Scientist: The target is the DUF4157 domain-containing protein from Orenia metallireducens: MQLRHVKKTAKKAGIGLKGVKVKIVRDPDLMGRDLYGYAGGNRIQLYPDAFSSRENLVKTLGHERMHIYQESIFGKPKDTTTLNKFEKAAYGSEEMWWDHYLNNKGK

The starting nanobody, numbered sequentially along its chain, is: QVQLQESGGGLVQPGGSLRLSCAASGRISSSDIMSWFRQAPGKEREFVATATSAESIRFYADSVQGRFTVSRDNAKNTVYLQMNSLKPEDTAVYYCAIGKGKSYYAIYDYWGQGTQVTVSS

This is the structural model for those sequences.
Amino acid sequence: MQLRHVKKTAKKAGIGLKGVKVKIVRDPDLMGRDLYGYAGGNRIQLYPDAFSSRENLVKTLGHERMHIYQESIFGKPKDTTTLNKFEKAAYGSEEMWWDHYLNNKGK
Amino acid sequence: QVQLQESGGGLVQPGGSLRLSCAASGRISSSDIMSWFRQAPGKEREFVATATSAESIRFYADSVQGRFTVSRDNAKNTVYLQMNSLKPEDTAVYYCAIGKGKSYYAIYDYWGQGTQVTVSS
């Protein structure tokens, strides 16, 4: 999967990546572990399982982009309450990103 | 259900080292993450380190980066925390936790009872 394809997918889903560095981590040991991505310091890493479907890629991109947004407003979380809240919000956003993608795919 | 048991805490001089262990009983999936948190007196519990099932994916708090190493033995469902170059500021009760999430951003449902680490002259 090329970075160009990732950026095109993000654009269709309405996920802004300006100022965000995206890295595709191609380690075969990560396959099948249900580990999808990571975000921090305006960087997103995508793991192999994120590419198992277009839906997983969109949801992972949106999920990790939400963490970059949360960190920009509130700083990097350190306590468990904030970590839980941020993760719940990121998961809660995933269907919205996927719906946006599906609406633009039909164009 | 999962139960967590930490061990390896103790008293150590500044600059010293300790290795903490946390064994999980019950079912652990490859998507579960195992993390260390700590709580100093009068402070909130804070993140220390995360081990996923994949050796190449580890996360650390800025305050411990380069001094602590987290590792995980998937066959034994055990996570370890190697703590080097210990400082008095590392004094805390250290907790093992299991969560569901993609990184140290997780929802942590299972917690150990904690093990005391004291760094003092």
């Amino acid at each position: 999967m090329q970075l160009r394809h990732v950026k095109k997918t993000a654009k269709k889903a309405g996920i802004g990546l300006k100022g965000v560095k995206v890295k595709i981590v191609r380690d075969p040991d990560l396959m099948g572990r249900d580990l999808y991505g990571y975000a921090g310091g305006n960087r997103i890493q995508l793991y192999p399982d994120a590419f198992s479907s277009r839906e997983n890629l969109v949801k992972t991109l949106g999920h990790e982009r939400m963490h970059i947004y949360q960190e920009s407003i509130f700083g990097k979380p350190k306590d468990t309450t904030t970590l839980n809240k941020f993760e719940k919000a990121a998961y809660g956003s995933e269907e919205m990103w996927w719906d946006h993608y599906l609406n633009n795919k039909g164009k | 259900q999962v139960q967590l048991q930490e061990s390896g805490g103790g008293l150590v001089q500044p600059g010293g080292s300790l290795r903490l262990s946390c064994a999980a009983s019950g079912r652990i999936s490859s998507s579960d993450i195992m993390s260390w948190f700590r709580q100093a007196p009068g402070k909130e519990r804070e993140f220390v380190a995360t081990a996923t099932s994949a050796e190449s994916i580890r996360f650390y708090a800025d305050s411990v980066q380069g001094r602590f190493t987290v590792s995980r033995d998937n066959a034994k469902n055990t996570v370890y925390l190697q703590m080097n170059s210990l400082k008095p500021e590392d004094t805390a009760v250290y907790y093992c936790a299991i969560g569901k999430g993609k990184s140290y951003y997780a929802i942590y449902d299972y917690w150990g009872q904690g093990t005391q680490v004291t760094v003092s002259s």

Colleague: All structures and binding changes here are computed predictions, not measurements.

Scientist: In the binder, CDR2's Thr52 and Ala54 and CDR3's Ser103 touch target Leu35, Arg33 and Tyr38, respectively. How does Thr52→Arg/Ala54→Asn/Ser103→Thr rank against the start?

Colleague: Far below it in predicted binding, with no reliable placement on the target. All three side chains grow, so crowding is plausible, but none can be singled out.

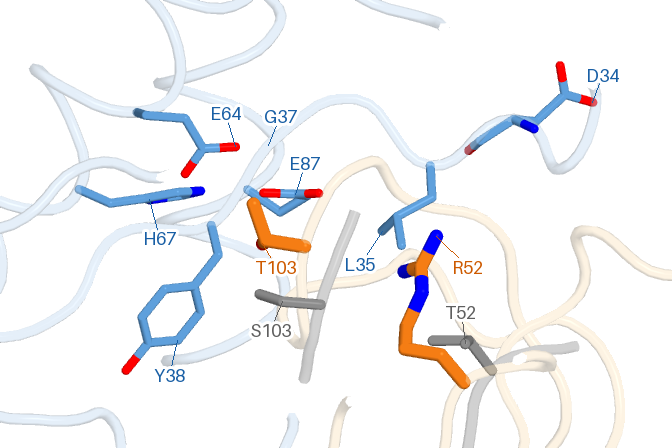
Ser103→Thr and Thr52→Arg near target Leu35 and Tyr38, with old side chains gray, new ones orange and target residues blue. These views use one predicted model apiece and draw its polar contacts as dashes; the description keeps to bonds found in a majority of the models.

Scientist: Is Glu55→Pro/Ile57→Val in CDR2 worth it? Glu55 grazes target Asp29, and Ile57 rests against target Leu30 and Tyr47.

Colleague: Probably, yes. A gain is predicted, and this becomes the baseline. Val57 keeps both contacts, while Pro55 skims target Asp29 and Arg33. Proline may stiffen the loop or relieve charge repulsion, though either mutation could be responsible.

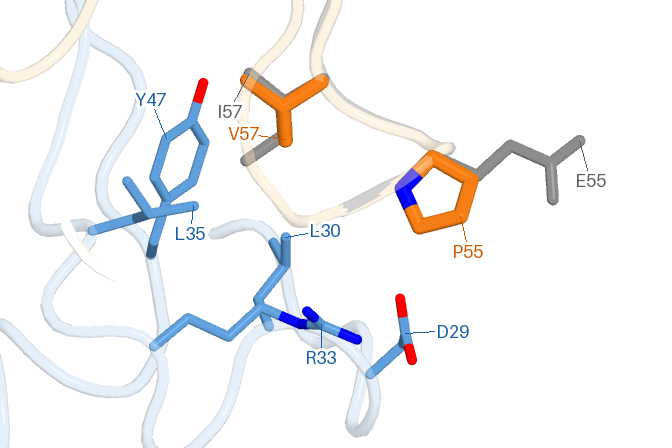
Ile57→Val and Glu55→Pro near target Asp29, Leu30 and Tyr47.

Scientist: Does Val57→Ala damage the interface at target Leu30 and Tyr47?

Colleague: Yes, predicted binding suffers. Alanine only brushes Leu30, and is probably too short to cover this hydrophobic patch.

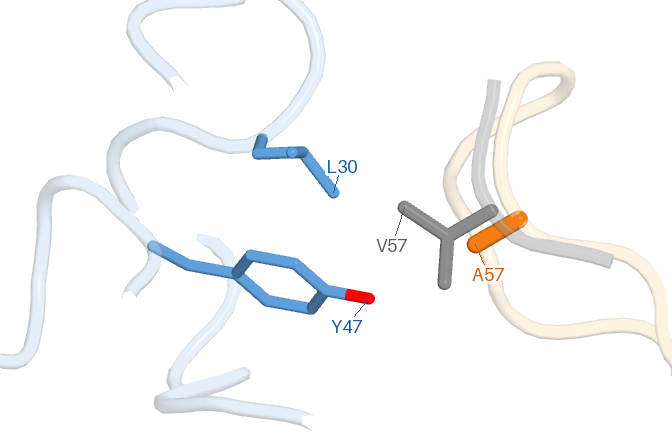
Val57→Ala beside target Leu30 and Tyr47.

Scientist: CDR1's Asp32 has no consistent target contact. Assess whether Asp32→Asn hurts.

Colleague: It doesn't; predicted binding is stable. Asparagine finds no lasting partner either, and the baseline stays.

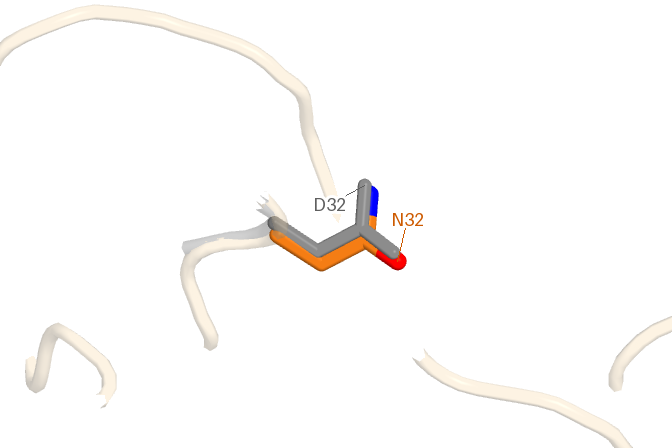
Asp32→Asn, with no target residue close enough to draw.

Scientist: In CDR3, Lys100 grazes target Glu87. Tyr105 hydrogen-bonds to target Glu71 and lies against His67, Pro77, Leu83, Phe86 and Glu87. Does Lys100→Arg/Tyr105→Asn bind more tightly?

Colleague: No, predicted binding is much weaker. No dependable complex emerges, so contacts cannot show which mutation matters.

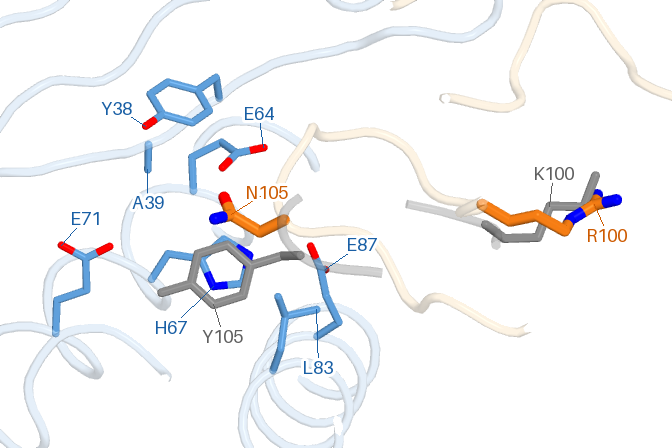
Tyr105→Asn and Lys100→Arg near target Glu71, Leu83 and Glu87.

Scientist: Is the interaction reinforced by Val57→Phe, at target Leu30 and Tyr47?

Colleague: No, it is predicted to be badly undermined, with no settled binding mode. Given the alanine result, this site seems to suit a medium-sized side chain.

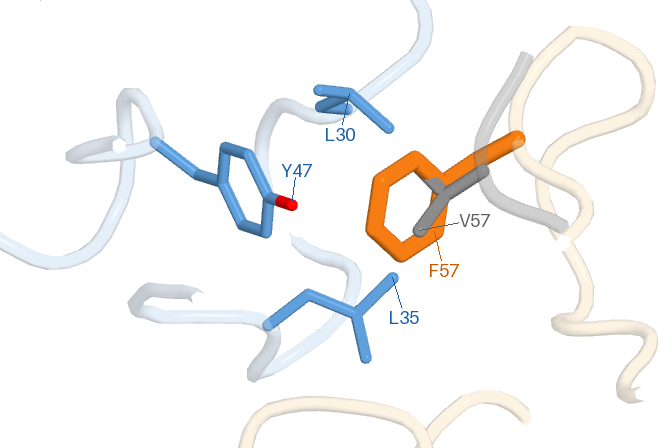
Val57→Phe beside target Leu30, Leu35 and Tyr47.

Scientist: Where does Asp32→Asn/Thr52→Ser rank? Asp32 lacks a steady partner, and Thr52 touches target Leu35.

Colleague: About level with the baseline in the prediction, so it isn't kept. Ser52 still touches Leu35, and binder Ser31 gains a backbone hydrogen bond with target Arg33, without evident benefit.

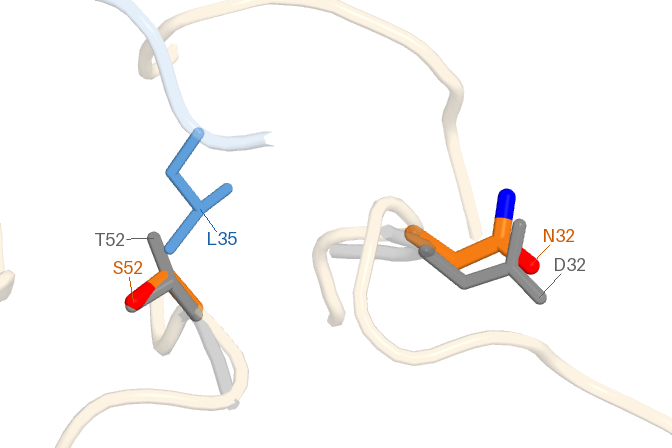
Thr52→Ser and Asp32→Asn with target Leu35.

Scientist: CDR1's Ser31 skims target Arg33 and Asp34. Is the extended mutant Ser31→Tyr/Asp32→Asn/Thr52→Ser worthwhile?

Colleague: Probably; binding is predicted to improve, and all three carry forward. Asn32 now hydrogen-bonds to the backbone of target Arg33 and Asp34, and Val57 reaches target Leu35, though binder Ser53 loses one bond to Arg33. Only Tyr31 distinguishes this from the previous mutant. It makes no steady contact, so it may act by repositioning the loop.

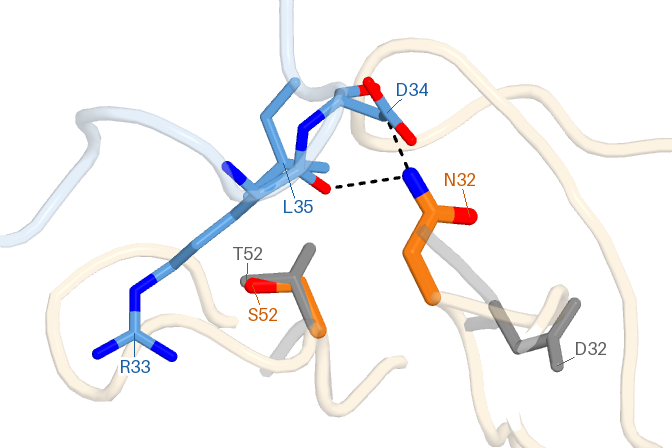
Asp32→Asn and Thr52→Ser near target Arg33, Asp34 and Leu35.

Scientist: Does Asn32→Asp/Ser52→Thr/Val57→Ile do damage? It changes that backbone-binding asparagine and two residues touching target Leu35.

Colleague: Yes, predicted binding suffers greatly. Asp32 loses the hydrogen bonds, plausibly because its side chain cannot donate them. Thr52 keeps Leu35, Ile57 loses it, and binder Ile107 leaves target Glu87. The blame may be shared.

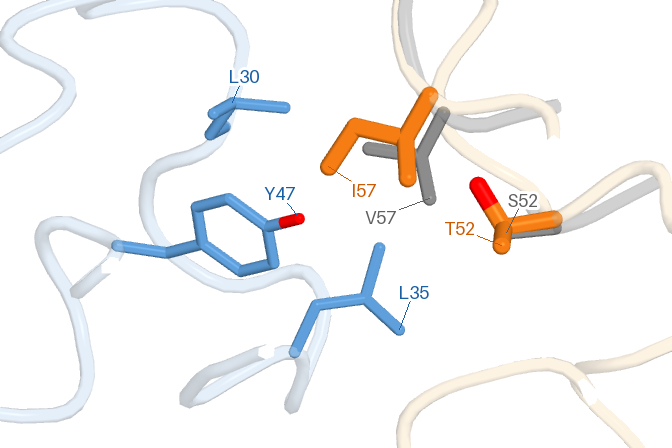
Val57→Ile and Ser52→Thr near target Leu30, Leu35 and Tyr47.

Scientist: Assess whether Pro55→Gly/Lys102→Arg/Ile107→Pro harms binding. Pro55 brushes target Arg33. CDR3's Lys102 pairs backbones with target Tyr36, touches His63 and Tyr91, and forms a salt bridge with Glu94. Ile107 meets target Glu87 and Tyr91.

Colleague: It does; modelled binding drops sharply, leaving no trustworthy pose. Arginine keeps the charge, so altered side-chain shape or loop geometry may be responsible.

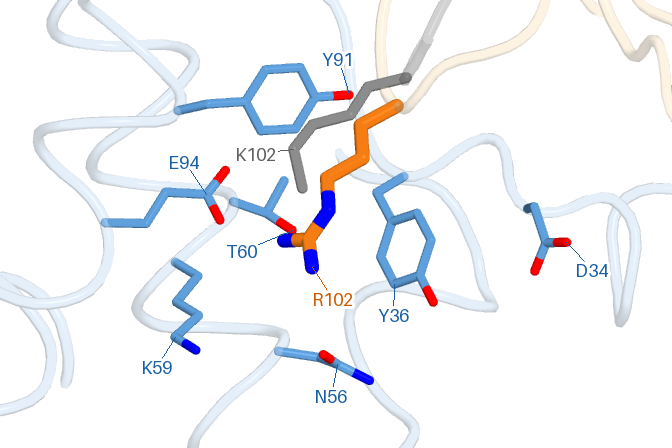
Lys102→Arg near target Tyr36, Tyr91 and Glu94.

Scientist: Does Tyr105→Asn alone bind more tightly? The tyrosine still bonds to target Glu71 and packs broadly around Leu83.

Colleague: Yes, far more tightly in the prediction, making it the baseline. Asn105 touches target Leu83 and hydrogen-bonds to its backbone, while framework Asp62 gains a salt bridge with target Lys76. Several packing contacts disappear, so the smaller residue may let the binder seat better. The earlier paired loss therefore probably involves Arg100 or the different background.

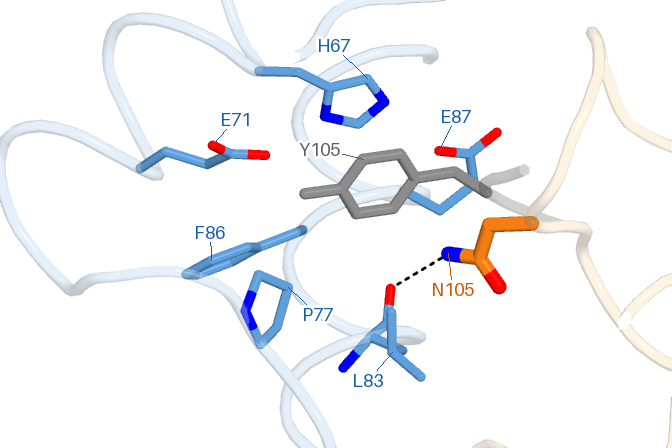
Tyr105→Asn near target His67, Glu71 and Leu83.

Scientist: Would Asn32→Gly/Ile33→Gly/Ser56→Asn reinforce binding? Asn32 holds the target backbone, Ile33 grazes target Leu35, and Ser56 hydrogen-bonds to target Asp27.

Colleague: No, a large loss is expected, and the binder's placement becomes uncertain. Adjacent glycines may loosen CDR1, and two hydrogen-bonding side chains change at once.

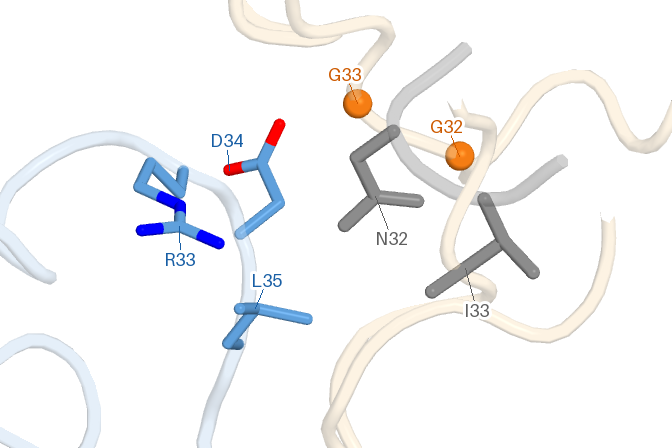
Asn32→Gly and Ile33→Gly near target Arg33, Asp34 and Leu35.

Scientist: How does Asn32→Phe/Pro55→Lys/Lys102→His rank? Asn32 bonds to target Arg33 and Asp34, Pro55 skims target Asp29 and Arg33, and Lys102 pairs with target Glu94.

Colleague: Far below the baseline in predicted binding, without a credible complex. Phenylalanine cannot make those hydrogen bonds and histidine is mostly uncharged, but the individual costs are unknown.

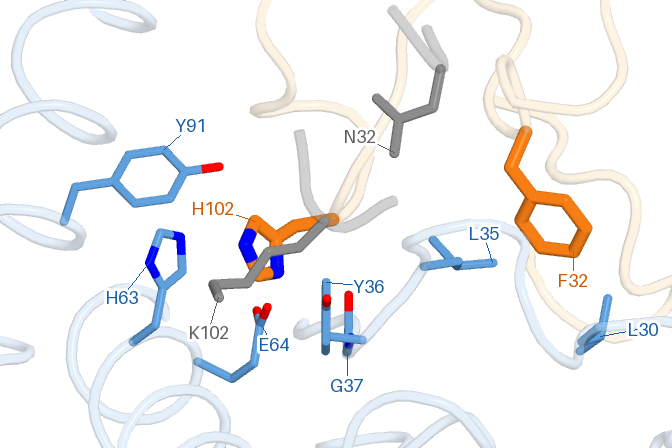
Lys102→His and Asn32→Phe near target Leu35, Tyr36 and His63.

Scientist: Is Tyr31→Ser/Lys100→Thr/Asn105→Tyr worth it? Tyr31 has no steady partner, Lys100 brushes target Asp34 and Tyr91, and Asn105 holds target Leu83.

Colleague: Probably not; binding is predicted to fall steeply. Tyr105 regains its broad contacts, Ser31 skims the target and Thr100 has no steady contact. Binder Asn32 loses both backbone bonds, consistent with Tyr31 supporting them indirectly.

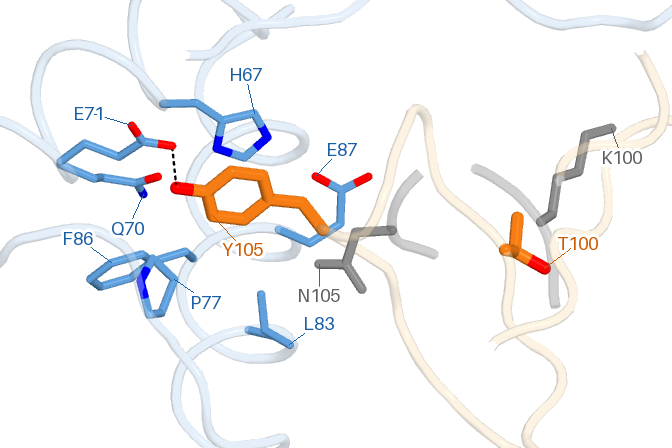
Asn105→Tyr and Lys100→Thr near target Glu71, Leu83 and Phe86.

Scientist: Does Ala54→Trp/Ser103→Met damage the interface? Ala54 touches target Arg33, while Ser103 bonds to target Gly37's backbone and lies against Tyr38 and Tyr47.

Colleague: Yes, predicted binding suffers severely, with no clear docking position. Either bulky replacement may not fit, and methionine lacks serine's hydroxyl.

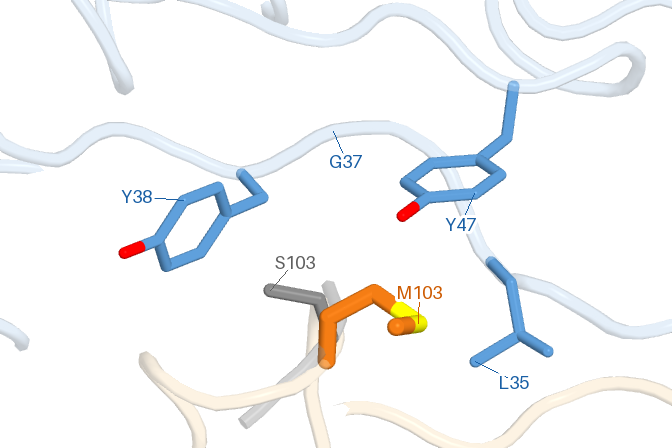
Ser103→Met near target Gly37, Tyr38 and Tyr47.

Scientist: Assess whether Asn105→His, at the contact with target Leu83, hurts binding.

Colleague: It does; predicted binding declines. Histidine touches target His67, Leu83 and Glu87 but lacks the backbone hydrogen bond. As with tyrosine, wider packing apparently doesn't replace a compact, well-placed amide.

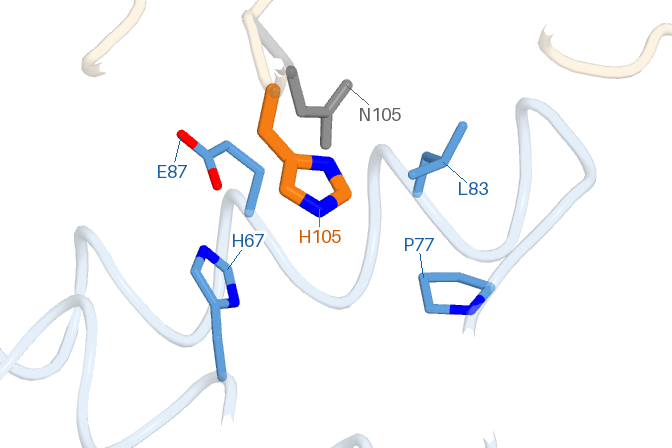
Asn105→His near target His67, Leu83 and Glu87.

Scientist: Does Val57→Ile/Lys100→Thr/Asn105→Tyr bind more tightly? Val57 covers target Leu30 and Tyr47, Lys100 makes only glancing contacts, and Asn105 bonds to target Leu83.

Colleague: No, computed binding is much weaker. Ile57 keeps its patch, Thr100 has no steady partner and Tyr105 again bonds to target Glu71. Binder Lys102 and Ser103 lose their bonds to the target backbone, suggesting that CDR3 shifts.

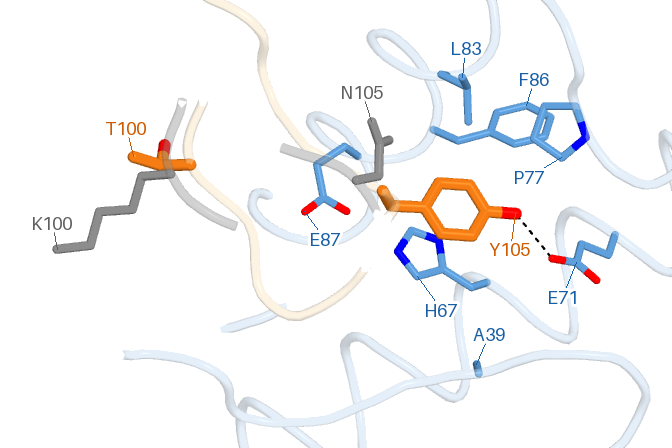
Asn105→Tyr and Lys100→Thr near target His67, Glu71 and Leu83.

Scientist: Which design comes out best?

Colleague: Ser31→Tyr/Asp32→Asn/Thr52→Ser/Glu55→Pro/Ile57→Val/Tyr105→Asn, with a confidently modelled interface and far better predicted binding than the start: QVQLQESGGGLVQPGGSLRLSCAASGRISSYNIMSWFRQAPGKEREFVATASSAPSVRFYADSVQGRFTVSRDNAKNTVYLQMNSLKPEDTAVYYCAIGKGKSYNAIYDYWGQGTQVTVSS

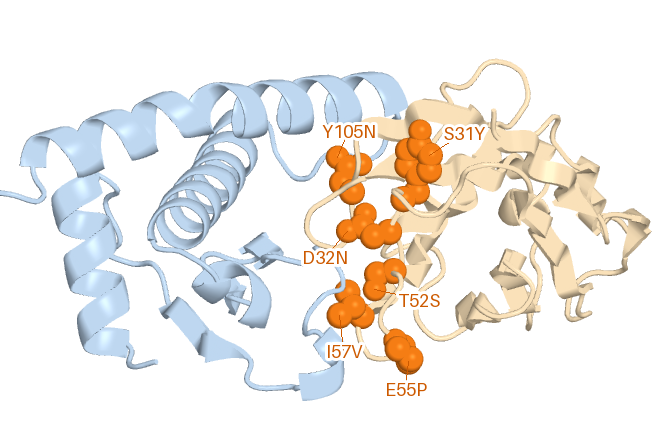
The final complex, with the target pale blue, the binder pale orange and mutated side chains as orange spheres.

Scientist: What does this target want from a binder?

Colleague: The predictions favor compact polar side chains that reach its backbone: Asn32 at target Arg33 and Asp34, apparently helped by binder Tyr31; Ser103 at target Gly37; and Asn105 at target Leu83. They also favor a medium hydrophobic residue, Val57, on target Leu30 and Tyr47, with Pro55 in the same binder loop.

The best model also has Lys102 pairing with target Glu94, Ser56 bonding to target Asp27, Ile107 against target Tyr91, and framework contacts along target Lys76 to Thr80, though none of these is tested alone.

The predictions argue against alanine or phenylalanine at binder position 57 and tyrosine or histidine at 105. Less certainly, since those mutations come in groups, they discourage bulk at 52, 54 and 103, and replacing Asn32, Lys100 or Lys102.